Student: A tyrosine sits amid the helical site on this target, a bacteriohemerythrin from Accumulibacter sp., with acidic residues to one side and leucines nearby.

The target sequence is: MELYVAGQLPEALLVGVPDIDQQHEEIFNRISLLKAQCLESGFAAVEGFADVLELFAQHFATEQMLAEEAAIDFGEHASIHQDTLRILYKALSDALAGDQDVYSLLRYAEYWFERHIGEDDRLFASALSAANGRHTSQQRRPLSSSFSAHA

The starting design, a 93-residue minibinder, is: SIELSEAHFRILASAMRNPEVMTPDEIIDFIAAVVKNANGGKKDFSAEEIREHFRSFIERLAARGERETARNAEAVYRSIDWDAVAERRRSLN

Predicted structure:
């Protein structure tokens, strides 16, 4: 755990929601480790890429849960998540068939995720912060205990 | 019947934790790719062989106590028109 926490995201990628930022860090750290492994050994990279997709799916589920608890419309954001996972699972199938380089997939996933954070997750984090501010005025269940931090 | 390596099993299990991401046809193609990779990439597998691998995979999930994933995989398995899969794969050969 501490190894992944020590690989801190640059400030430009922080969205200000601790649980989300931690998952973002874990995903980038995992991609970084796998890219290094691809340069040393190519074979294990296919299984590692599948692990990255699992981390994406778990992260997307966390965001869905947070959106539901905050009563935020998540439909468009969720559609982006589903389309991306579909594309990446198709790419994994191609890699299994020997038709796609896994190092290139890791770079694509990393690039996509950076853009997704800056465009979609930042807007979502702002909506969560606004909902959290309304929550401190009463009547709503808190999101997670980790969201007691404020903007 | 034919048992996938732990690595290939984990790859299939990952996809079956979120089966709604792919269509049933895409899932069949994914399983075929995994099975082909597991067998050295030299053989295309018939619909019947893919069906057997999928059934064996579901049984392995259940045996390991992965109940939700096994349930997901079972639902996909039952949604597949296996005759249509067989027709499509015969035309590949």
């Amino acid at each position: 755990m501490e190894l992944y926490v020590a690989g801190q995201l640059p400030e430009a990628l922080l969205v200000g929601v601790p649980d989300i930022d931690q998952q973002h860090e874990e995903i980038f750290n995992r991609i970084s480790l796998l890219k290094a492994q691809c340069l040393e050994s190519g074979f294990a990279a296919v299984e590692g890429f599948a692990d990255v997709l699992e981390l994406f799916a778990q992260h997307f589920a966390t965001e869905q849960m947070l959106a539901e608890e905050a009563a935020i419309d998540f439909g468009e954001h969720a559609s982006i998540h589903q389309d991306t996972l579909r594309i990446l699972y198709k790419a994994l199938s191609d890699a299994l068939a020997g038709d796609q380089d896994v190092y290139s997939l890791l770079r694509y996933a990393e690039y996509w995720f950076e853009r997704h954070i800056g465009e979609d997750d930042r807007l979502f984090a702002s909506a969560l912060s606004a909902a959290n501010g309304r929550h401190t005025s009463q009547q709503r269940r808190p999101l997670s205990s980790s969201f007691s931090a404020h903007a | 019947s034919i048992e996938l390596s732990e690595a290939h099993f984990r790859i299939l299990a990952s996809a079956m934790r979120n089966p709604e991401v792919m269509t049933p046809d895409e899932i069949i193609d994914f399983i075929a790719a995994v099975v082909k990779n597991a067998n050295g990439g030299k053989k295309d597998f018939s619909a019947e062989e893919i069906r057997e691998h999928f059934r064996s995979f579901i049984e392995r999930l259940a045996a390991r106590g992965e109940r939700e994933t096994a349930r997901n995989a079972e639902a996909v398995y039952r949604s597949i028109d296996w005759d249509a899969v067989a027709e499509r794969r015969r035309s590949l050969n």

How do they meet?

Tutor: The binder lays its first two helices and their connecting loop around that tyrosine, Tyr89. Every structure and binding effect here comes from computation, with nothing measured. Each trial alters the current lead, initially the starting design.

Student: In the binder's first helix, Ser14 hydrogen-bonds to the target's Glu54 and Tyr89, and Ala15 rests on Tyr89. Which direction does binding move with tyrosine in place of Ser14 and serine in place of Ala15?

Tutor: Sharply downward, in the prediction. No reliable bound arrangement emerges. Tyrosine may be too bulky for serine's niche, though the two substitutions cannot be judged separately.

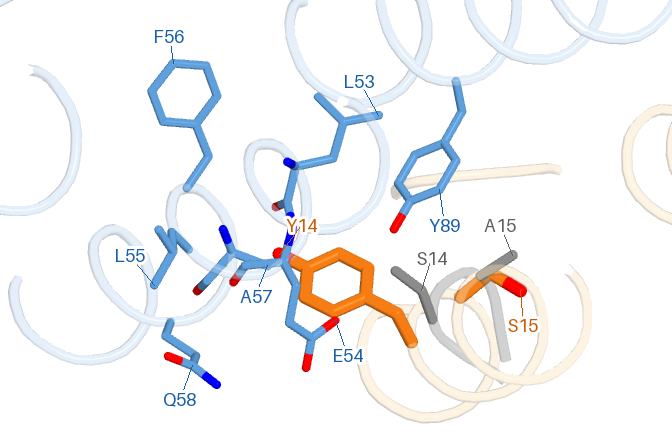
Tyr14 and Ser15 are laid onto the earlier pose near the target's Glu54 and Tyr89, with old side chains gray, new ones orange and target residues blue. Throughout, dashed lines are the polar contacts of just the one model drawn; the text counts only contacts that most of the models share.

Student: The binder's Arg10 forms salt bridges with the target's Glu47 and Asp51, while Asn37, in its second helix, hydrogen-bonds to the backbone of the target's Leu96. Characterise the outcome of valine in place of Arg10 with alanine in place of Asn37.

Tutor: Greatly impaired predicted binding. Val10 still lies against Glu47 and Ala37 against Leu96, but neither side chain can make polar bonds. Either loss could be responsible.

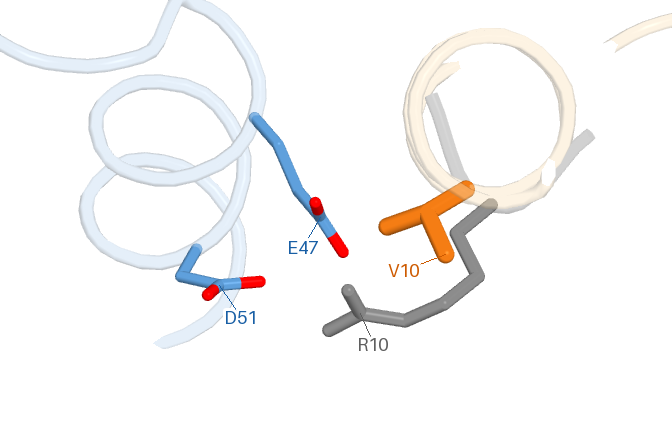
Valine replaces Arg10 beside the target's Glu47 and Asp51.

Student: What's the verdict on serine in place of the binder's Val34, which only grazes the target's Leu96?

Tutor: Very unfavourable, with much weaker predicted binding. Ser34 makes no lasting target contact, and contacts along the first helix rearrange. So small a direct loss hardly explains this; perhaps valine helps hold the binder's helices together.

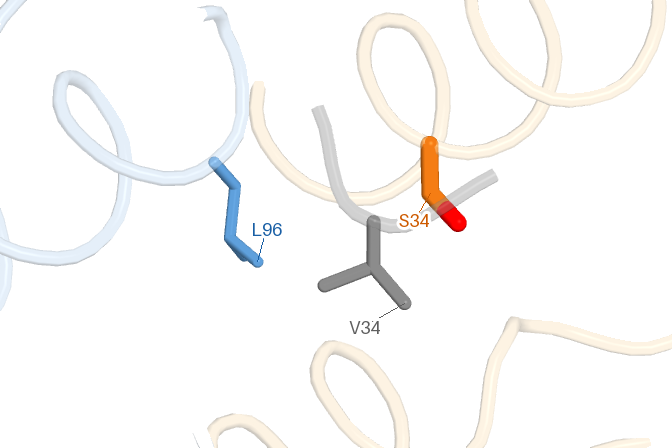
Serine replaces Val34 near the target's Leu96.

Student: The binder's Arg17 lies against the target's Glu54 in a salt bridge, much as Arg10 pairs with Glu47 and Asp51. Which way does binding move with isoleucine in place of Arg10 and lysine in place of Arg17?

Tutor: Far downward, as modelled. The binder shifts, Ile10 has no stable target contact, and Lys17 merely brushes Glu54. Losing the salt bridges along this acidic stretch is the likely cost.

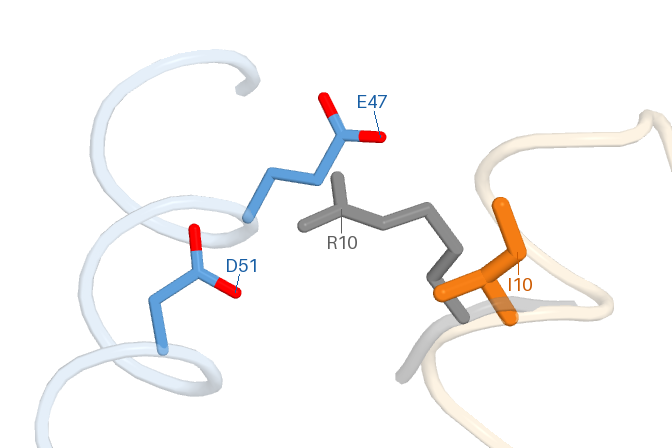
Isoleucine replaces Arg10 near the target's Glu47 and Asp51.

Student: The binder's Ile11 nestles against the target's Glu47 and Leu96. Characterise the effect of threonine in place of Ile11.

Tutor: Impaired binding is predicted. Thr11 touches the target's Ala50 instead. Being shorter and more polar, it probably fills this largely nonpolar spot less well.

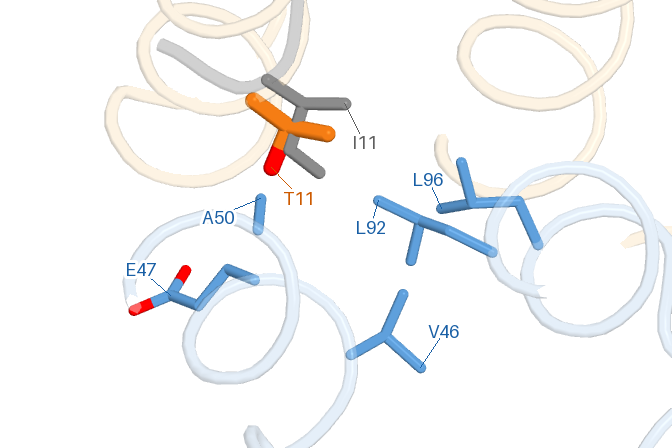
Threonine replaces Ile11 among the target's Glu47, Ala50 and Leu96.

Student: And the verdict on glutamate in place of Asp29, a second-helix residue just skimming the target's Ser93?

Tutor: Neutral: predicted binding is about the same, and the current lead stays. Glu29 keeps the charge and the faint contact, suggesting that extra length matters little at this edge.

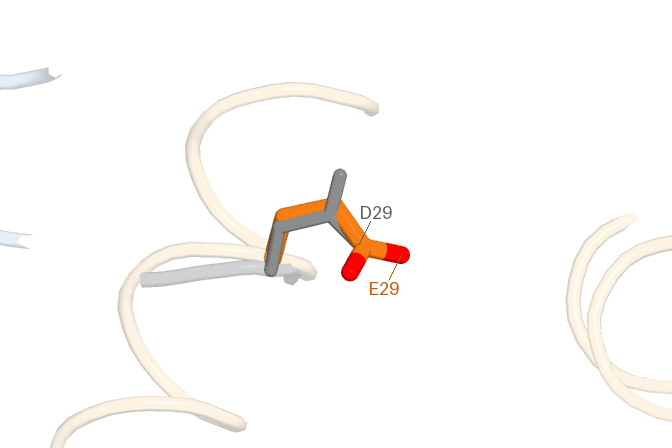
Glutamate replaces Asp29, with no target residue close enough to be drawn.

Student: The binder's Phe30 spreads across the target's Tyr89, Leu92, Ser93 and Leu96, and Ala15 also meets Tyr89. Where does binding go with phenylalanine in place of Ala15 and isoleucine in place of Phe30?

Tutor: Downward, by the prediction. Phe15 reaches Tyr89 and Leu92, but Ile30 scarcely meets Ser93, and the binder's Ser14 loses its backbone hydrogen bond to Tyr89. A ring supplied from the other helix apparently fails to compensate.

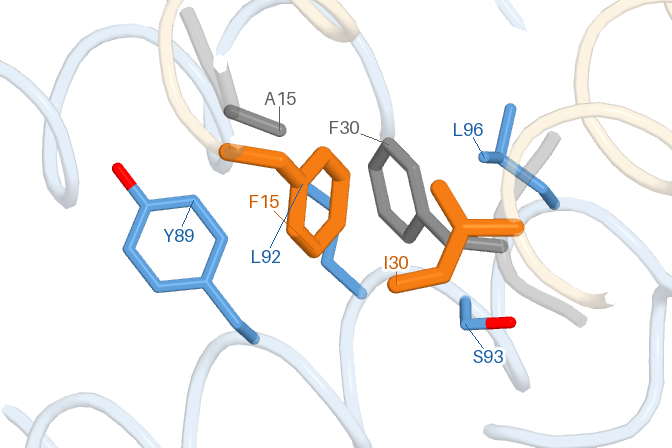
Ile30 and Phe15 are shown with the target's Tyr89, Leu92, Ser93 and Leu96.

Student: Characterise the outcome of aspartate in place of the binder's Asn37, which leans on the target's Leu96 and bonds to its backbone.

Tutor: Impaired binding, as computed. Asp37 keeps the packing but loses the hydrogen bond. Aspartate matches asparagine's shape, yet its negative charge probably sits poorly beside a leucine and a backbone carbonyl.

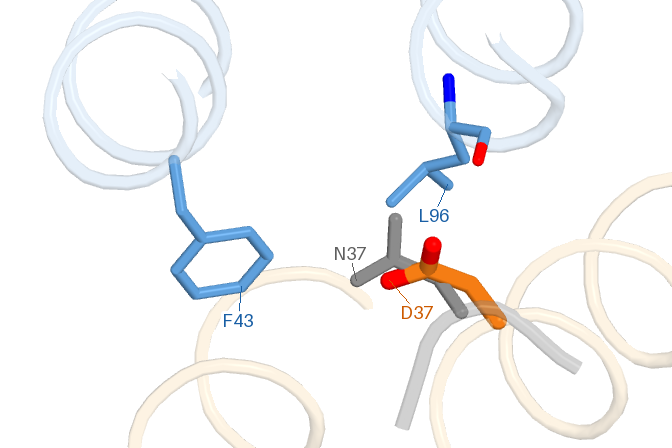
Aspartate replaces Asn37 near the target's Phe43 and Leu96.

Student: What's the verdict on lysine alone in place of Arg17, the binder's partner for Glu54?

Tutor: Neutral, with predicted binding essentially unchanged, so it is not kept. Lys17 preserves the salt bridge, and either positive side chain seems to serve. That points to Ile10 as the main liability in the earlier pairing.

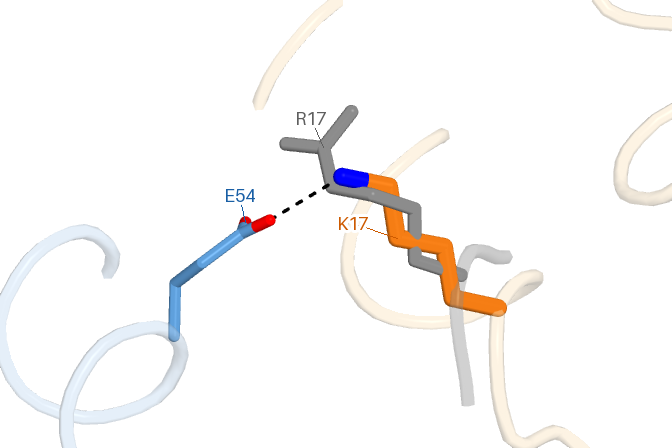
Lysine replaces Arg17 beside the target's Glu54.

Student: Which direction does binding move with tryptophan in place of Arg17, opposite the target's Glu54, and arginine in place of Phe30, which covers Tyr89 and the neighbouring leucines?

Tutor: Steeply downward in the prediction, with no dependable docking position. One substitution removes a salt bridge and the other puts charge on a greasy patch; either might be enough.

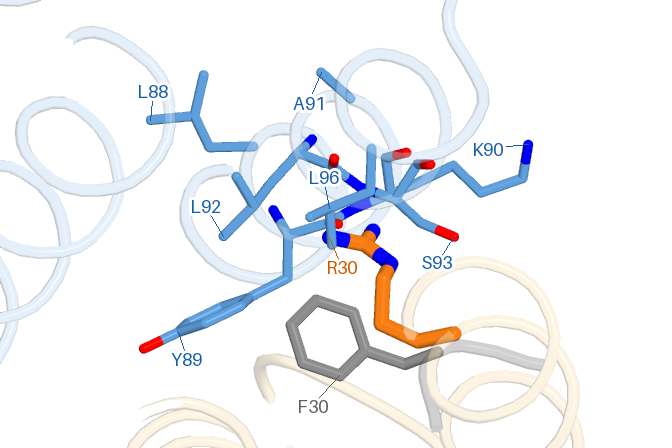
Arg30, replacing phenylalanine, is laid onto the earlier pose near the target's Tyr89, Leu92 and Leu96.

Student: The binder's Arg10 pairs with the target's Glu47 and Asp51, and Ile11 contacts Glu47 and Leu96. Characterise histidine in place of Arg10 with asparagine in place of Ile11.

Tutor: Severely impaired predicted binding, and the complex cannot be placed with confidence. Histidine is shorter than arginine and mostly uncharged, while asparagine is polar, so charge pairing and nonpolar packing plausibly suffer together.

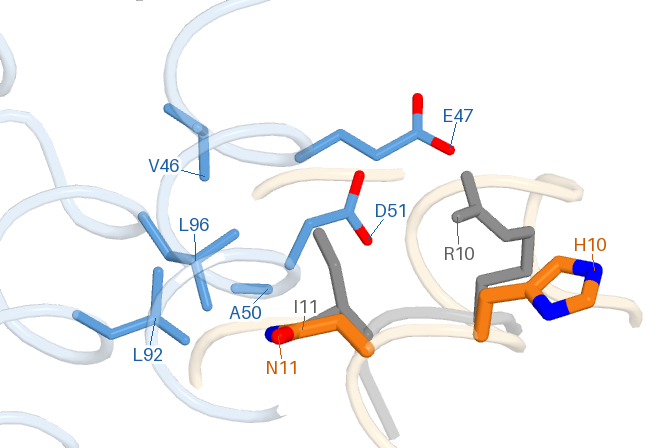
Asn11 and His10 are laid onto the earlier pose near the target's Glu47, Asp51 and Leu96.

Student: What's the verdict on glycine in place of Ala7, a first-helix residue in glancing contact with the target's Glu47?

Tutor: Favourable: predicted binding improves, and this becomes the current lead. Gly7 only brushes Phe43 and Glu47, but the binder's Ile11 trades Glu47 for the target's Phe43 and Ala50. Glycine usually destabilises helices, yet removing a methyl group here may let Ile11 settle among nonpolar neighbours.

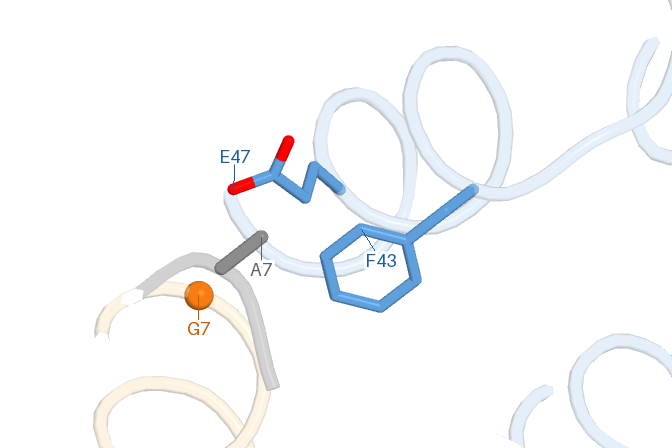
Glycine replaces Ala7 near the target's Phe43 and Glu47.

Student: Thr23, in the binder's loop, grazes the target's Arg86, and Asn37 bonds to Leu96's backbone. With Gly7 carried forward, which way does binding move with aspartate in place of Thr23 and leucine in place of Asn37?

Tutor: A long way downward, as predicted. Asp23 forms no salt bridge with Arg86, and Leu37 only skims Phe43 and Leu96. The binder's Ala15 and Phe30 also lose their packing on Tyr89, suggesting a disturbed central fit.

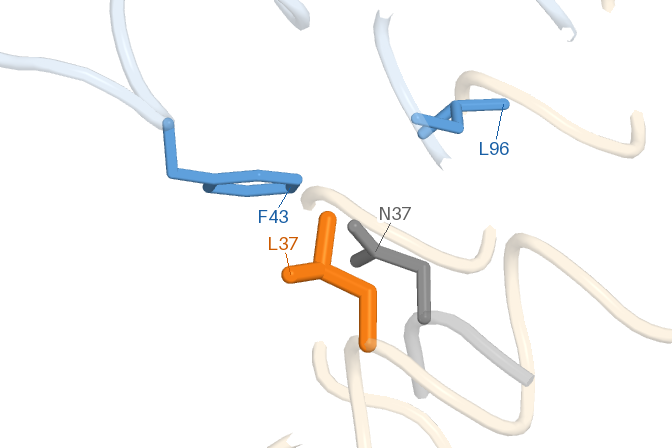
Leucine replaces Asn37 near the target's Phe43 and Leu96.

Student: Characterise serine in place of the binder's Asp29, at the fringe of the target's Ser93, together with leucine in place of Asn37, its hydrogen-bond donor to Leu96.

Tutor: Heavily impaired binding is expected. Ser29 stays peripheral and Leu37 packs on Leu96 without the bond, while the binder's Arg10 loses its bridge to Glu47. Leucine is common to both of these trials, which casts suspicion on it, but it is never tested alone.

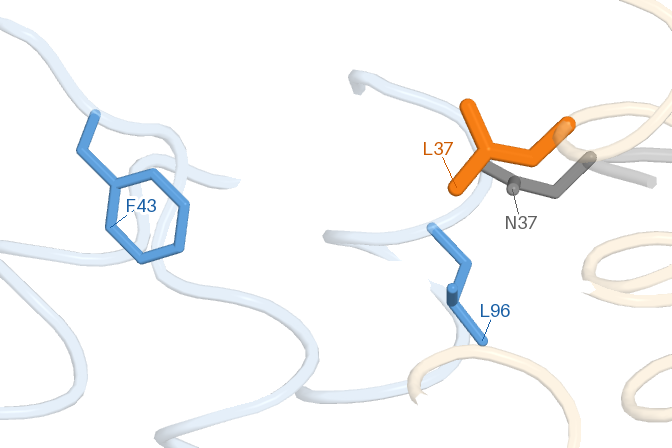
Leu37 stands in for asparagine beside the target's Phe43 and Leu96.

Student: Asn18, in the binder's loop, hardly reaches the target's Ala57, and Ala33, in its second helix, rests on Ser93 and Leu96. What's the verdict on arginine in place of Asn18 with asparagine in place of Ala33?

Tutor: Favourable, with stronger predicted binding; both join Gly7 in the current lead. Arg18 forms a salt bridge with Glu54, lies against Ala57 and Tyr89, and hydrogen-bonds to Tyr89. Asn33 bonds to Ser93, including its backbone, and touches Ala97. Both seem to reach polar partners the shorter residues missed, so neither gets sole credit.

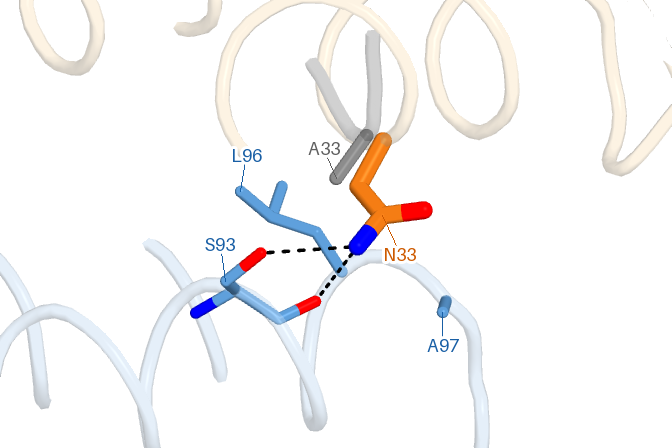
Asparagine replaces Ala33 beside the target's Ser93, Leu96 and Ala97.

Student: Glu26, early in the binder's second helix, now forms salt bridges with the target's Arg86 and Lys90. Which direction does binding move with proline in place of Glu26?

Tutor: Strongly downward, computationally, and no trustworthy complex appears. Proline cannot pair with those positive charges, and its rigid ring may also distort the helix.

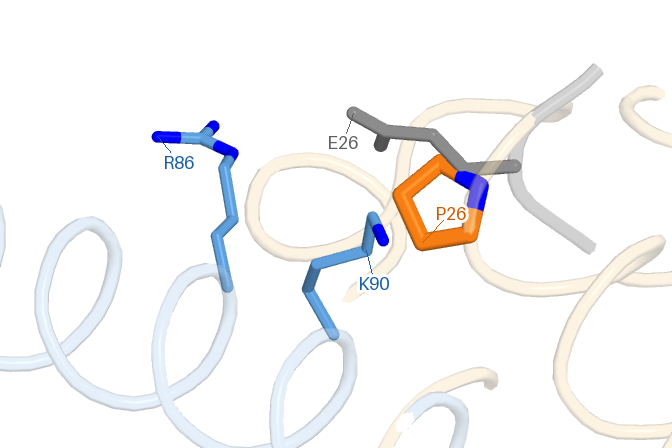
Proline replaces Glu26 near the target's Arg86 and Lys90.

Student: Characterise the effect of aspartate in place of Glu20, a binder loop residue lightly touching the target's Gln82.

Tutor: Essentially unchanged predicted binding, so the current lead stands. Asp20 gains a hydrogen bond to Gln82, but at the rim, where water competes, such a bond may be worth little.

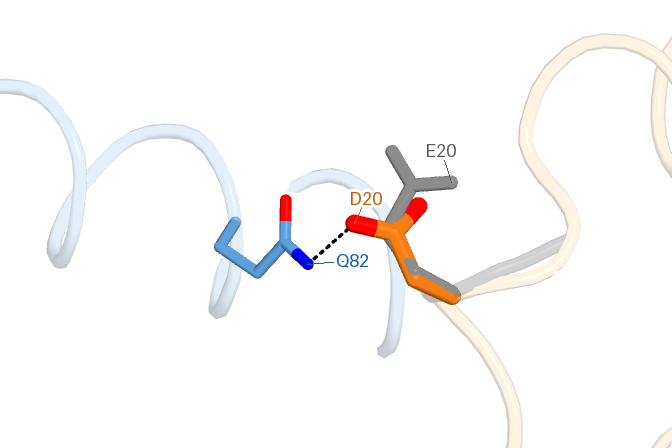
Aspartate replaces Glu20 beside the target's Gln82.

Student: What's the verdict on glutamine in place of the binder's Asn37, still bonded to the backbone of the target's Leu96?

Tutor: Neutral. Predicted binding is about level, and glutamine is not adopted. Gln37 lacks the hydrogen bond but packs against Phe43 and Leu96, while the binder's Phe30 and Val34 gain contact with Leu96. That bond therefore looks dispensable when an uncharged amide remains and packing makes up for it.

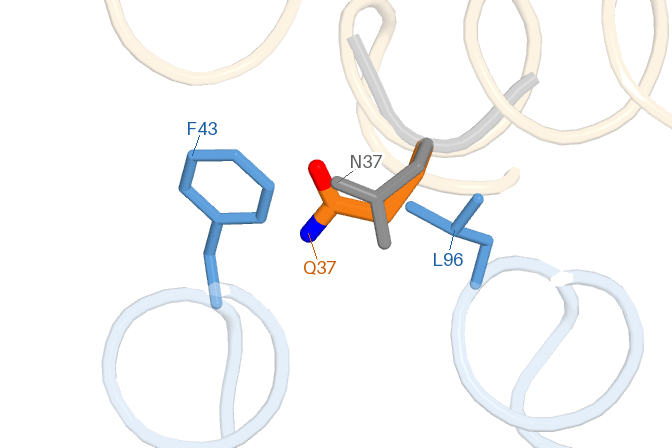
Glutamine replaces Asn37 beside the target's Phe43 and Leu96.

Student: Which design comes out best overall?

Tutor: The one carrying Gly7, Arg18 and Asn33. It is predicted to bind far better than the start, with a confidently modelled interface.

Its sequence is: SIELSEGHFRILASAMRRPEVMTPDEIIDFIANVVKNANGGKKDFSAEEIREHFRSFIERLAARGERETARNAEAVYRSIDWDAVAERRRSLN

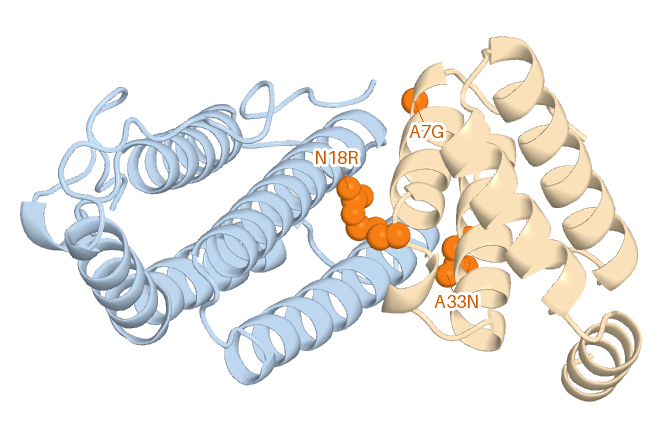
The whole final complex shows the target in pale blue and the binder in pale orange, with side chains that differ from the start as orange spheres.

Student: So what does this target want from a binder?

Tutor: The predictions favour surrounding the target's Tyr89 with the binder's small Ser14 and Ala15, nonpolar Val21 and Met22, and aromatic Phe30. They favour complementary charges on either side: Arg10 for the target's Glu47 and Asp51, arginine or lysine at 17 plus Arg18 for Glu54, and Glu26 for Arg86 and Lys90.

Near the target's Phe43 and Leu96, they favour nonpolar Ile11 and Val34, with glycine at 7 apparently making room. Uncharged amides suit the rim, with Asn33 at the target's Ser93 and asparagine or glutamine at 37.

They argue against polar residues at binder positions 11 and 34, aspartate at 37 and proline at 26. Less certainly, since these came in paired substitutions, they disfavour losing Arg10 or Phe30, adding bulk at 14, and leucine at 37.